User: Which surface of the target does this antibody Fv cover? The target is the RNA-binding protein Hfq from Polycladospora coralii.

Target sequence: MAKKQLNIQEAFLSELKNKSIPCTMFLTNGFQYKGKVIGFDTYSVMLEADGKQQVVFKHVISTIVPSKKIDTRQYTG

Starting design: VH: EVQLQQSGAELVKPGASVKLSCTASGFTDIYQAMHWVKQRPEQGLEWIGRISLVNDKTRYDPKFQGKATITADTSSNSAYLQVSSLTSEDTAVYYCARGSLFSNSMDYWGQGTSVTVSS VL: DIQMTQTTSSLSASLGDRVTISCRASQDVDDFLNWYQQKPDGTVKLLIYYADSLESGVPSRFSGSGSGTDYSLTISNLEQEDVATYFCQQGRYLPLTFGGGTKLEIK

Computed backbone of the complex, before any changes:
């Protein structure tokens, strides 16, 4: 399979999902969701909060803030 | 369920090379690194290096630069460790371990492969 | 290279005890500190990552603490299955480095 360029967004979402890290997702309209990333694809992120699942389309996401520090220095080198 | 299966024990002569394998199953994304860790008898754990499964970029402990070579084959979900110019100091158990590219924690470990270098 | 020191190489305790294993880094590792359990059969598992975050599936009687250069692993209500060697590992700087290990036995 051809090698893929590193995608910081996908790597970040993958870490949140694989470690079940609670996060706050801020939308461009000012609304926010608190939960855990349980899946994502090119256009969407699936969150789980309070036993409910929500699909949020990436184009409406402003910021995702993890509840735990994540070491982004791994992507510099 | 994530599982790492390592190749079987090796008995090798000094000066030779050995290539160990580690095959992963149960992974669903590519944002992973495969690490190799050495443990000599009665000694601690020693990080050899890692390979990114996204782009095959490798990082090594300088002590193993030129001694160890880490490669991967994404089509078989496998990573490999080659150790060259074997000496008695290379007698150890070698572990593969999986970690995300975002962290230097090693979430899942293989069962270990024993390498014995004997003259 | 960051030197990781576990000054206690062997520890003996009774069932139900609370034990604490210490780990010191030669310089600040910014909480990128992980704890591993190696069972006598060689099986290795991640227990704690990022100093105090419990890995999924690990019993809550395990906890991590500390910051900067000084970190600890605490095992509450010790059980027979906890017989193992415990290693700390810093993840802040390459090369990744491990402590020398602390072997826990039940007396």
């Amino acid at each position: 399979m051809a090698k893929k360029q590193l995608n910081i967004q996908e790597a970040f979402l993958s870490e949140l999902k694989n470690k079940s890290i609670p996060c706050t997702m801020f939308l461009t309209n000012g609304f926010q969701y608190k939960g855990k990333v349980i899946g994502f694809d090119t256009y969407s992120v699936m969150l789980e909060a309070d036993g409910k699942q929500q699909v949020v389309f990436k184009h409406v996401i402003s910021t995702i803030v993890p509840s735990k520090k994540i070491d982004t220095r791994q992507y510099t080198g | 369920e994530v599982q790492l299966q390592q190749s079987g024990a090796e008995l090798v002569k000094p000066g030779a090379s050995v290539k160990l394998s580690c095959t992963a199953s149960g992974f669903t994304d590519i944002y992973q690194a495969m690490h190799w860790v050495k443990q000599r008898p009665e000694q601690g754990l020693e990080w050899i290096g890692r390979i990114s499964l996204v782009n095959d970029k490798t990082r090594y402990d300088p002590k193993f630069q030129g001694k160890a070579t880490i490669t991967a084959d994404t089509s078989s979900n496998s990573a490999y460790l080659q150790v060259s110019s074997l000496t008695s100091e290379d007698t150890a158990v070698y572990y593969c371990a999986r970690g995300s590219l975002f962290s230097n924690s090693m979430d899942y470990w293989g069962q270990g492969t024993s390498v014995t270098v004997s003259s | 290279d960051i030197q990781m020191t576990q000054t206690t190489s062997s520890l003996s305790a009774s069932l139900g005890d609370r034990v604490t294993i210490s780990c010191r880094a030669s310089q600040d590792v910014d909480d990128f500190l992980n704890w591993y359990q190696q069972k006598p059969d060689g099986t290795v598992k991640l227990l704690i990552y990022y100093a105090d975050s419990l890995e999924s599936g690990v019993p809550s009687r395990f906890s991590g603490s500390g910051s900067g250069t000084d970190y600890s692993l605490t095992i509450s209500n010790l059980e027979q299955e906890d017989v193992a060697t415990y290693f700390c590992q810093q993840g802040r700087y390459l090369p990744l480095t491990f402590g020398g290990g602390t072997k826990l036995e039940i007396k």

Expert: It covers a helix near the N-terminus, the lysine-bearing loop before it, and a stretch near the C-terminus. All structures and outcomes here are computed predictions, untested by experiment. Binder residues carry HC (heavy chain) or LC (light chain), and unlabelled residues are Hfq's. Numbering is sequential along each chain.

User: What does HC Ile30→Thr + LC Asp30→Glu + LC Tyr49→Phe + LC Arg92→Trp do?

Expert: Initially, HC Ile30 touches Lys4, LC Asp30 pairs with Lys69 and Arg73, LC Tyr49 meets Lys19, and LC Arg92 lies against Arg73. The trial is predicted to be helpful, and all four changes carry forward. LC Trp92 covers Lys69, Asp71 and Arg73, adding a backbone hydrogen bond to Arg73. LC Glu30 keeps Lys69, LC Phe49 keeps Lys19, and HC Thr30 grazes the helix. Replacing charge repulsion with aromatic packing may contribute, though no change is isolated.

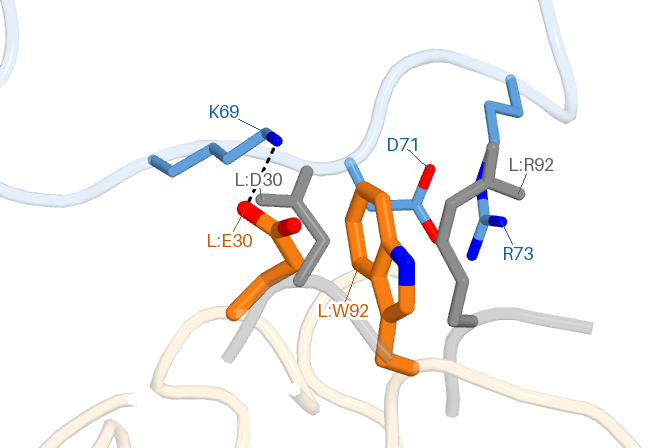
LC Arg92→Trp and LC Asp30→Glu beside Lys69, Asp71 and Arg73, with old side chains gray, new ones orange and target residues blue. These views use one predicted model apiece and draw its polar contacts as dashes; the description keeps to bonds found in a majority of the models.

User: And HC Val54→Trp + LC Tyr50→Ile?

Expert: HC Val54 rests on Lys4 and Leu6, while LC Tyr50 hydrogen-bonds to Glu15 and touches Ile21 and Lys68. The pair is predicted to be harmless but no improvement, so it is dropped. HC Trp54 reaches Leu6 and Tyr75, whereas LC Ile50 only brushes Lys68 and Lys69. Gain and loss may cancel.

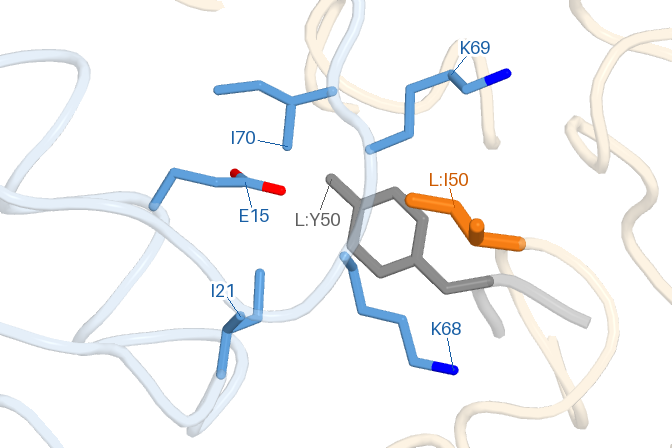
LC Tyr50→Ile near Glu15, Ile21 and Lys68.

User: What about LC Glu30→Asp + LC Phe49→Tyr + LC Ser53→Asp + LC Trp92→Arg?

Expert: This reverses three changes facing Lys69, Lys19 and Arg73, and replaces a serine grazing Lys68. It scores far below the best design so far. No reliable pose emerges, so renewed repulsion with Arg73 is only a possibility.

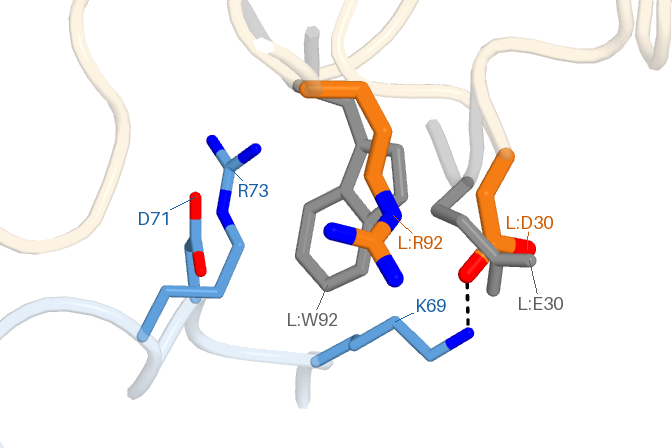
LC Trp92→Arg and LC Glu30→Asp near Lys69, Asp71 and Arg73.

User: HC Asn55→Tyr + HC Phe102→Pro?

Expert: The asparagine skims the N-terminal loop, and the phenylalanine contacts Ala11, Glu15 and Tyr75. The predicted effect is strongly negative, leaving the binder's placement uncertain. Proline restricts the backbone and might distort CDR-H3.

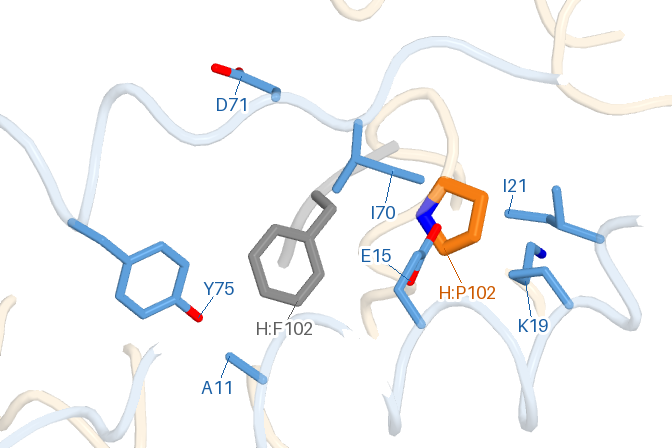
HC Phe102→Pro laid onto the earlier pose, near Ala11, Glu15 and Tyr75.

User: How does HC Asn55→Arg + HC Ser105→Phe + LC Phe49→Pro + LC Trp92→Phe fare?

Expert: HC Asn55 sits by Lys3 and Lys4, HC Ser105 and LC Phe49 engage Lys19, and LC Trp92 covers the Arg73 patch. By the model, this variant is much less likely to bind, and it has no dependable pose. Disturbing two partners of Lys19 could be costly.

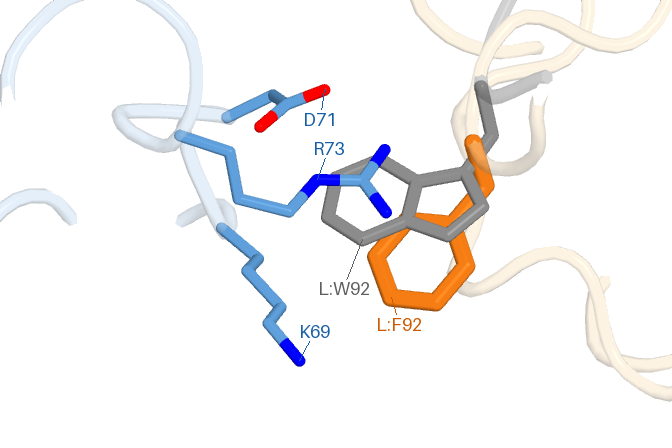
LC Trp92→Phe beside Lys69, Asp71 and Arg73.

User: And HC Tyr31→Phe + HC Val54→Gly?

Expert: HC Tyr31 nestles among Leu6, Glu10, Ala11 and Ser14, hydrogen-bonding to Glu10, and HC Val54 touches Lys4 and Leu6. The pair is predicted to be harmful. The pose shifts: HC Phe31 trades Glu10 and Ser14 for Gln74 and Tyr75, and HC Gly54 makes little contact. The lost hydroxyl or lost valine packing could be responsible.

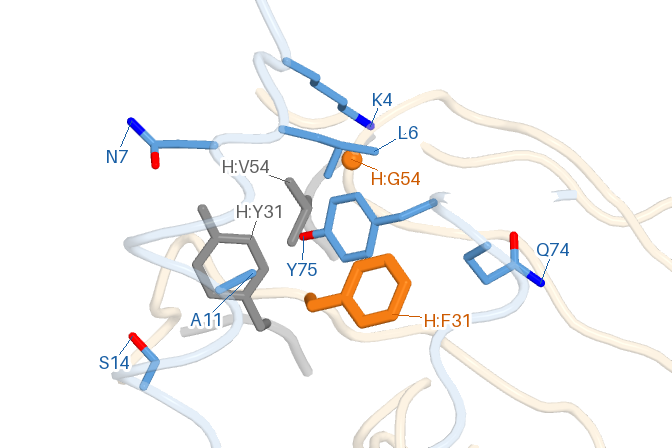
HC Tyr31→Phe and HC Val54→Gly with Lys4, Leu6, Ala11 and Tyr75.

User: HC Asp29→Asn + HC Tyr31→Asn?

Expert: HC Asp29 forms a salt bridge with Lys17 and touches Asn18, while HC Tyr31 lies against the helix. This scores below the best design so far. HC Asn29 loses the bridge, and HC Asn31 hydrogen-bonds to Gln74 and Tyr75. These new bonds apparently cannot replace the grip on the helix.

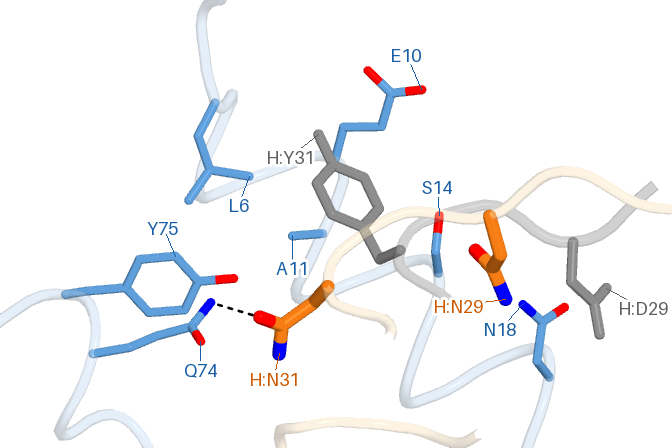
HC Tyr31→Asn and HC Asp29→Asn with Glu10, Asn18, Gln74 and Tyr75.

User: What of HC Tyr31→Phe + LC Glu30→Tyr + LC Phe49→Tyr + LC Tyr50→Leu?

Expert: The old residues engage Glu10, Lys69, Lys19 and Glu15, respectively. The predicted effect is negative. In a different pose, LC Tyr49 touches Lys19 and Lys68, but HC Phe31 has no stable contact, and LC Tyr30 and LC Leu50 merely graze lysines. Losing several polar anchors may let the binder move.

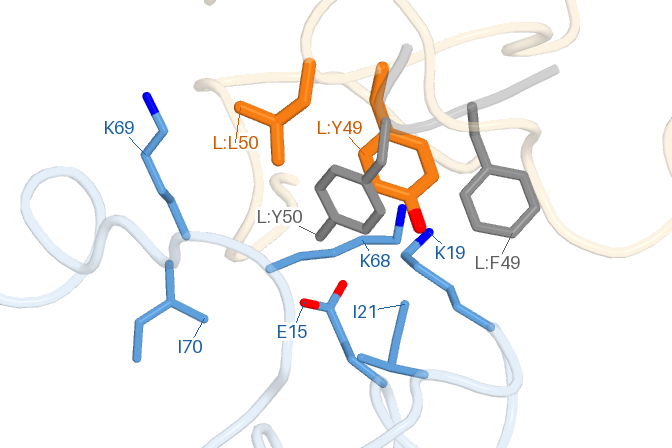
LC Tyr50→Leu and LC Phe49→Tyr near Glu15, Lys19 and Lys68.

User: HC Asp56→Arg + LC Phe32→Ile + LC Tyr50→Trp + LC Ser53→Asn?

Expert: LC Phe32 lies on Lys69 and Asp71, LC Tyr50 bonds to Glu15, and the other two make little contact. The set is predicted to be very harmful. Without a trustworthy pose, contacts cannot explain why, though reshaping both aromatic sites may spoil the fit.

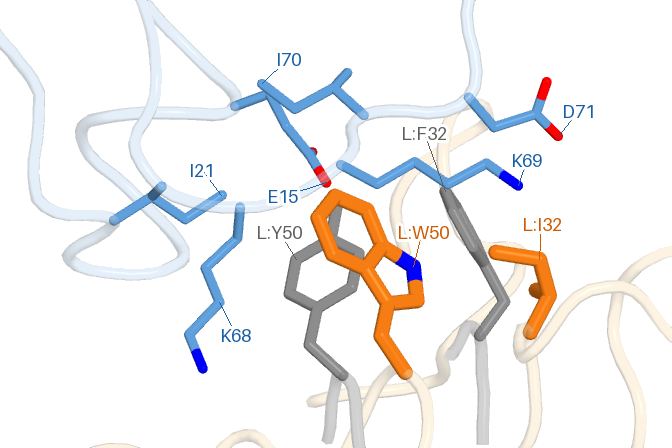
LC Tyr50→Trp and LC Phe32→Ile near Glu15, Lys69 and Asp71.

User: And HC Phe27→Thr + HC Phe102→Val + LC Gly91→Ser?

Expert: Only HC Phe102 steadily touches Hfq, at Ala11, Glu15 and Tyr75. This scores far above the best design so far, and all three changes carry forward. HC Val102 keeps Ala11 and Glu15, HC Ser103 gains a hydrogen bond to Glu15, and HC Tyr31 switches its bond from Glu10 to the Asn7 backbone. Valine may let the loop settle against the helix, but the other changes could act indirectly.

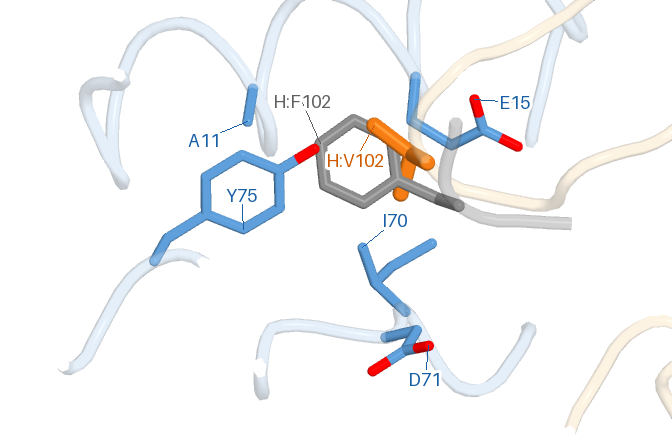
HC Phe102→Val near Ala11, Glu15 and Tyr75.

User: What about HC Asp29→Glu + HC Leu101→Ile + LC Glu30→Phe?

Expert: The two acids pair with Lys17 and Lys69, and HC Leu101 makes a backbone hydrogen bond to Gln74. The predicted effect is strongly negative. HC Glu29 preserves its contacts, but the Gln74 bond and Lys69 bridge disappear, and either loss may matter.

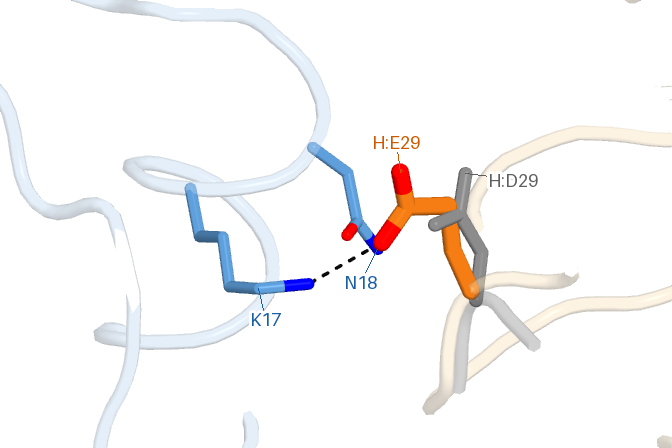
HC Asp29→Glu beside Lys17 and Asn18.

User: HC Arg50→Tyr + LC Phe32→Asp + LC Phe49→Glu?

Expert: The arginine hydrogen-bonds to Gln74, and the rings cover Lys69, Asp71 and Lys19. The model finds binding much less likely and settles on no clear pose. Acids may be poor substitutes for rings lying along the hydrocarbon stems of lysines.

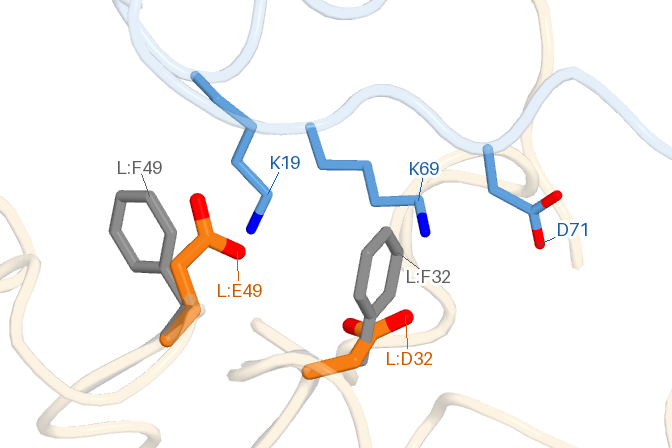
LC Phe32→Asp and LC Phe49→Glu laid onto the earlier pose, near Lys19, Lys69 and Asp71.

User: And HC Asp29→Leu + HC Thr30→His + LC Phe32→Glu + LC Tyr50→Glu?

Expert: HC Asp29 pairs with Lys17, HC Thr30 now bonds to Ser14 and Asn18, and the rings meet Asp71, Glu15 and nearby lysines. The variant scores far below the best design so far. Its placement is unresolved, but the new acids could repel Asp71 and Glu15.

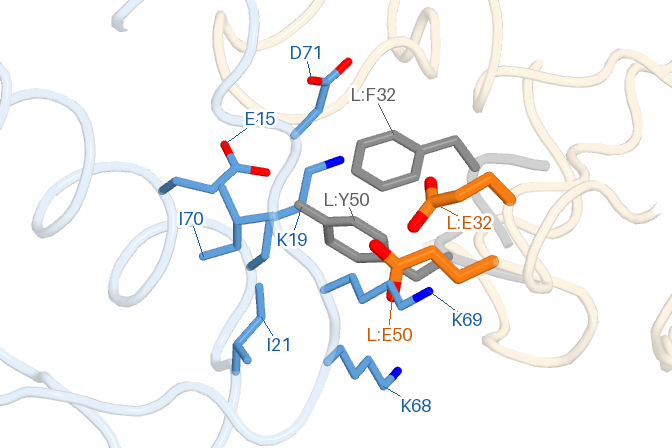
LC Tyr50→Glu and LC Phe32→Glu near Glu15, Lys69 and Asp71.

User: HC Thr30→Trp + HC Ser100→Asn + HC Asp107→Ile?

Expert: HC Thr30 bonds to Ser14 and Asn18, HC Ser100 bonds to Glu15, and HC Asp107 pairs with Lys19. The trial is predicted to be very harmful. No convincing pose remains, perhaps because polar links along the helix are disrupted together.

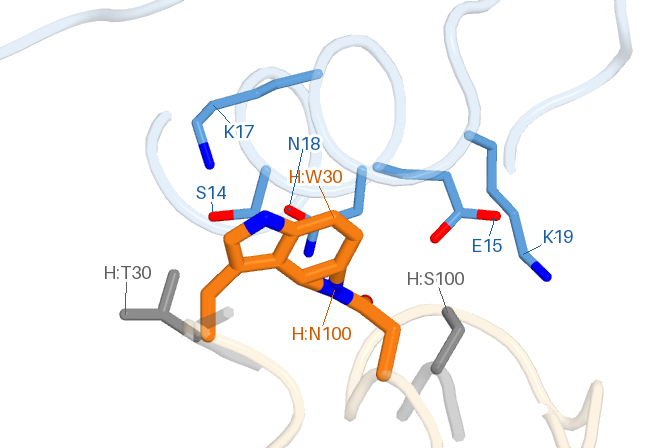
HC Thr30→Trp and HC Ser100→Asn laid onto the earlier pose, near Ser14, Glu15 and Asn18.

User: What about HC Asn55→Asp + HC Arg98→His?

Expert: HC Asn55 brushes Lys3, Lys4 and Leu6, and HC Arg98 has no lasting target contact. The predicted effect is positive, and both changes carry forward. HC Asp55 rests against Leu6, while HC His98 stays off the target. Contacts explain little here, though less positive charge may suit this lysine-rich surface.

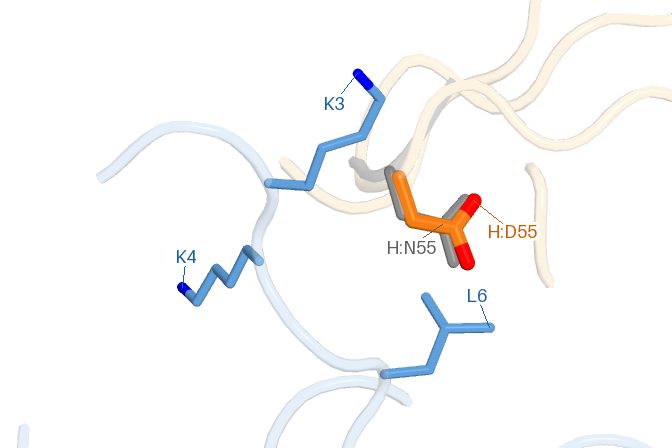
HC Asn55→Asp near Lys3, Lys4 and Leu6.

User: And HC Arg50→Tyr + HC Asp55→His + HC Ser100→Asn + HC Val102→Ala?

Expert: In order, the old residues graze Gln74, touch Leu6, bond to Glu15, and contact Ala11 and Glu15. By the model, the variant is far less likely to bind. It adopts another pose, with HC Ala102 against Thr24, Phe26 and Val65, and HC His55 against Gly30. Disrupting the Glu15 contacts may release it from the helix.

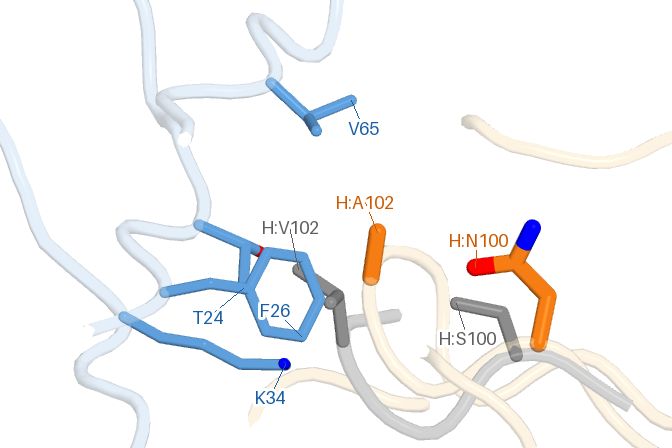
HC Val102→Ala and HC Ser100→Asn near Thr24, Phe26, Lys34 and Val65, with the old binder laid onto the new pose.

User: Which design is best overall?

Expert: It combines HC Phe27→Thr + HC Ile30→Thr + HC Asn55→Asp + HC Arg98→His + HC Phe102→Val + LC Asp30→Glu + LC Tyr49→Phe + LC Gly91→Ser + LC Arg92→Trp. It scores far above the start, with a confidently predicted interface.

Final design: VH: EVQLQQSGAELVKPGASVKLSCTASGTTDTYQAMHWVKQRPEQGLEWIGRISLVDDKTRYDPKFQGKATITADTSSNSAYLQVSSLTSEDTAVYYCAHGSLVSNSMDYWGQGTSVTVSS VL: DIQMTQTTSSLSASLGDRVTISCRASQDVEDFLNWYQQKPDGTVKLLIFYADSLESGVPSRFSGSGSGTDYSLTISNLEQEDVATYFCQQSWYLPLTFGGGTKLEIK

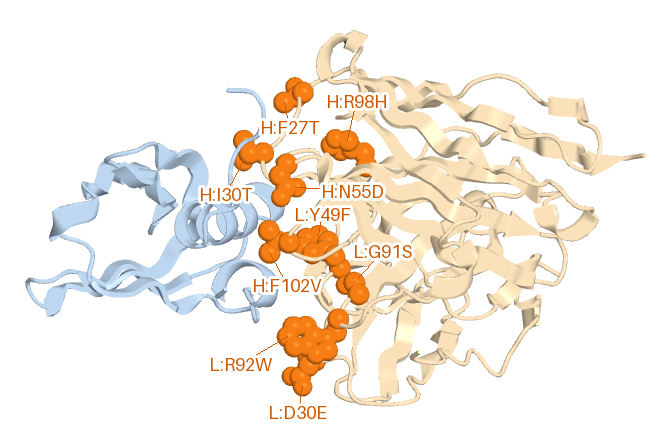
The final complex, with Hfq pale blue, the binder pale orange and side chains that differ from the start as orange spheres.

User: What does this target want from a binder?

Expert: The predictions favor acids facing its lysines, with HC Asp107 at Lys19 and LC Glu30 at Lys69, alongside aromatic packing from LC Phe32, LC Phe49 and LC Trp92. Along the helix they favor tyrosines that both pack and hydrogen-bond (HC Tyr31, LC Tyr50), small hydroxyl side chains (HC Thr30, HC Ser100, HC Ser103, HC Ser105) and the compact, hydrophobic HC Val102. Since the changes come in groups, these preferences are inferences. The predictions disfavor combinations that replace interface rings with acids or proline, put arginine against Arg73, or strip polar partners from Glu15 and Lys19.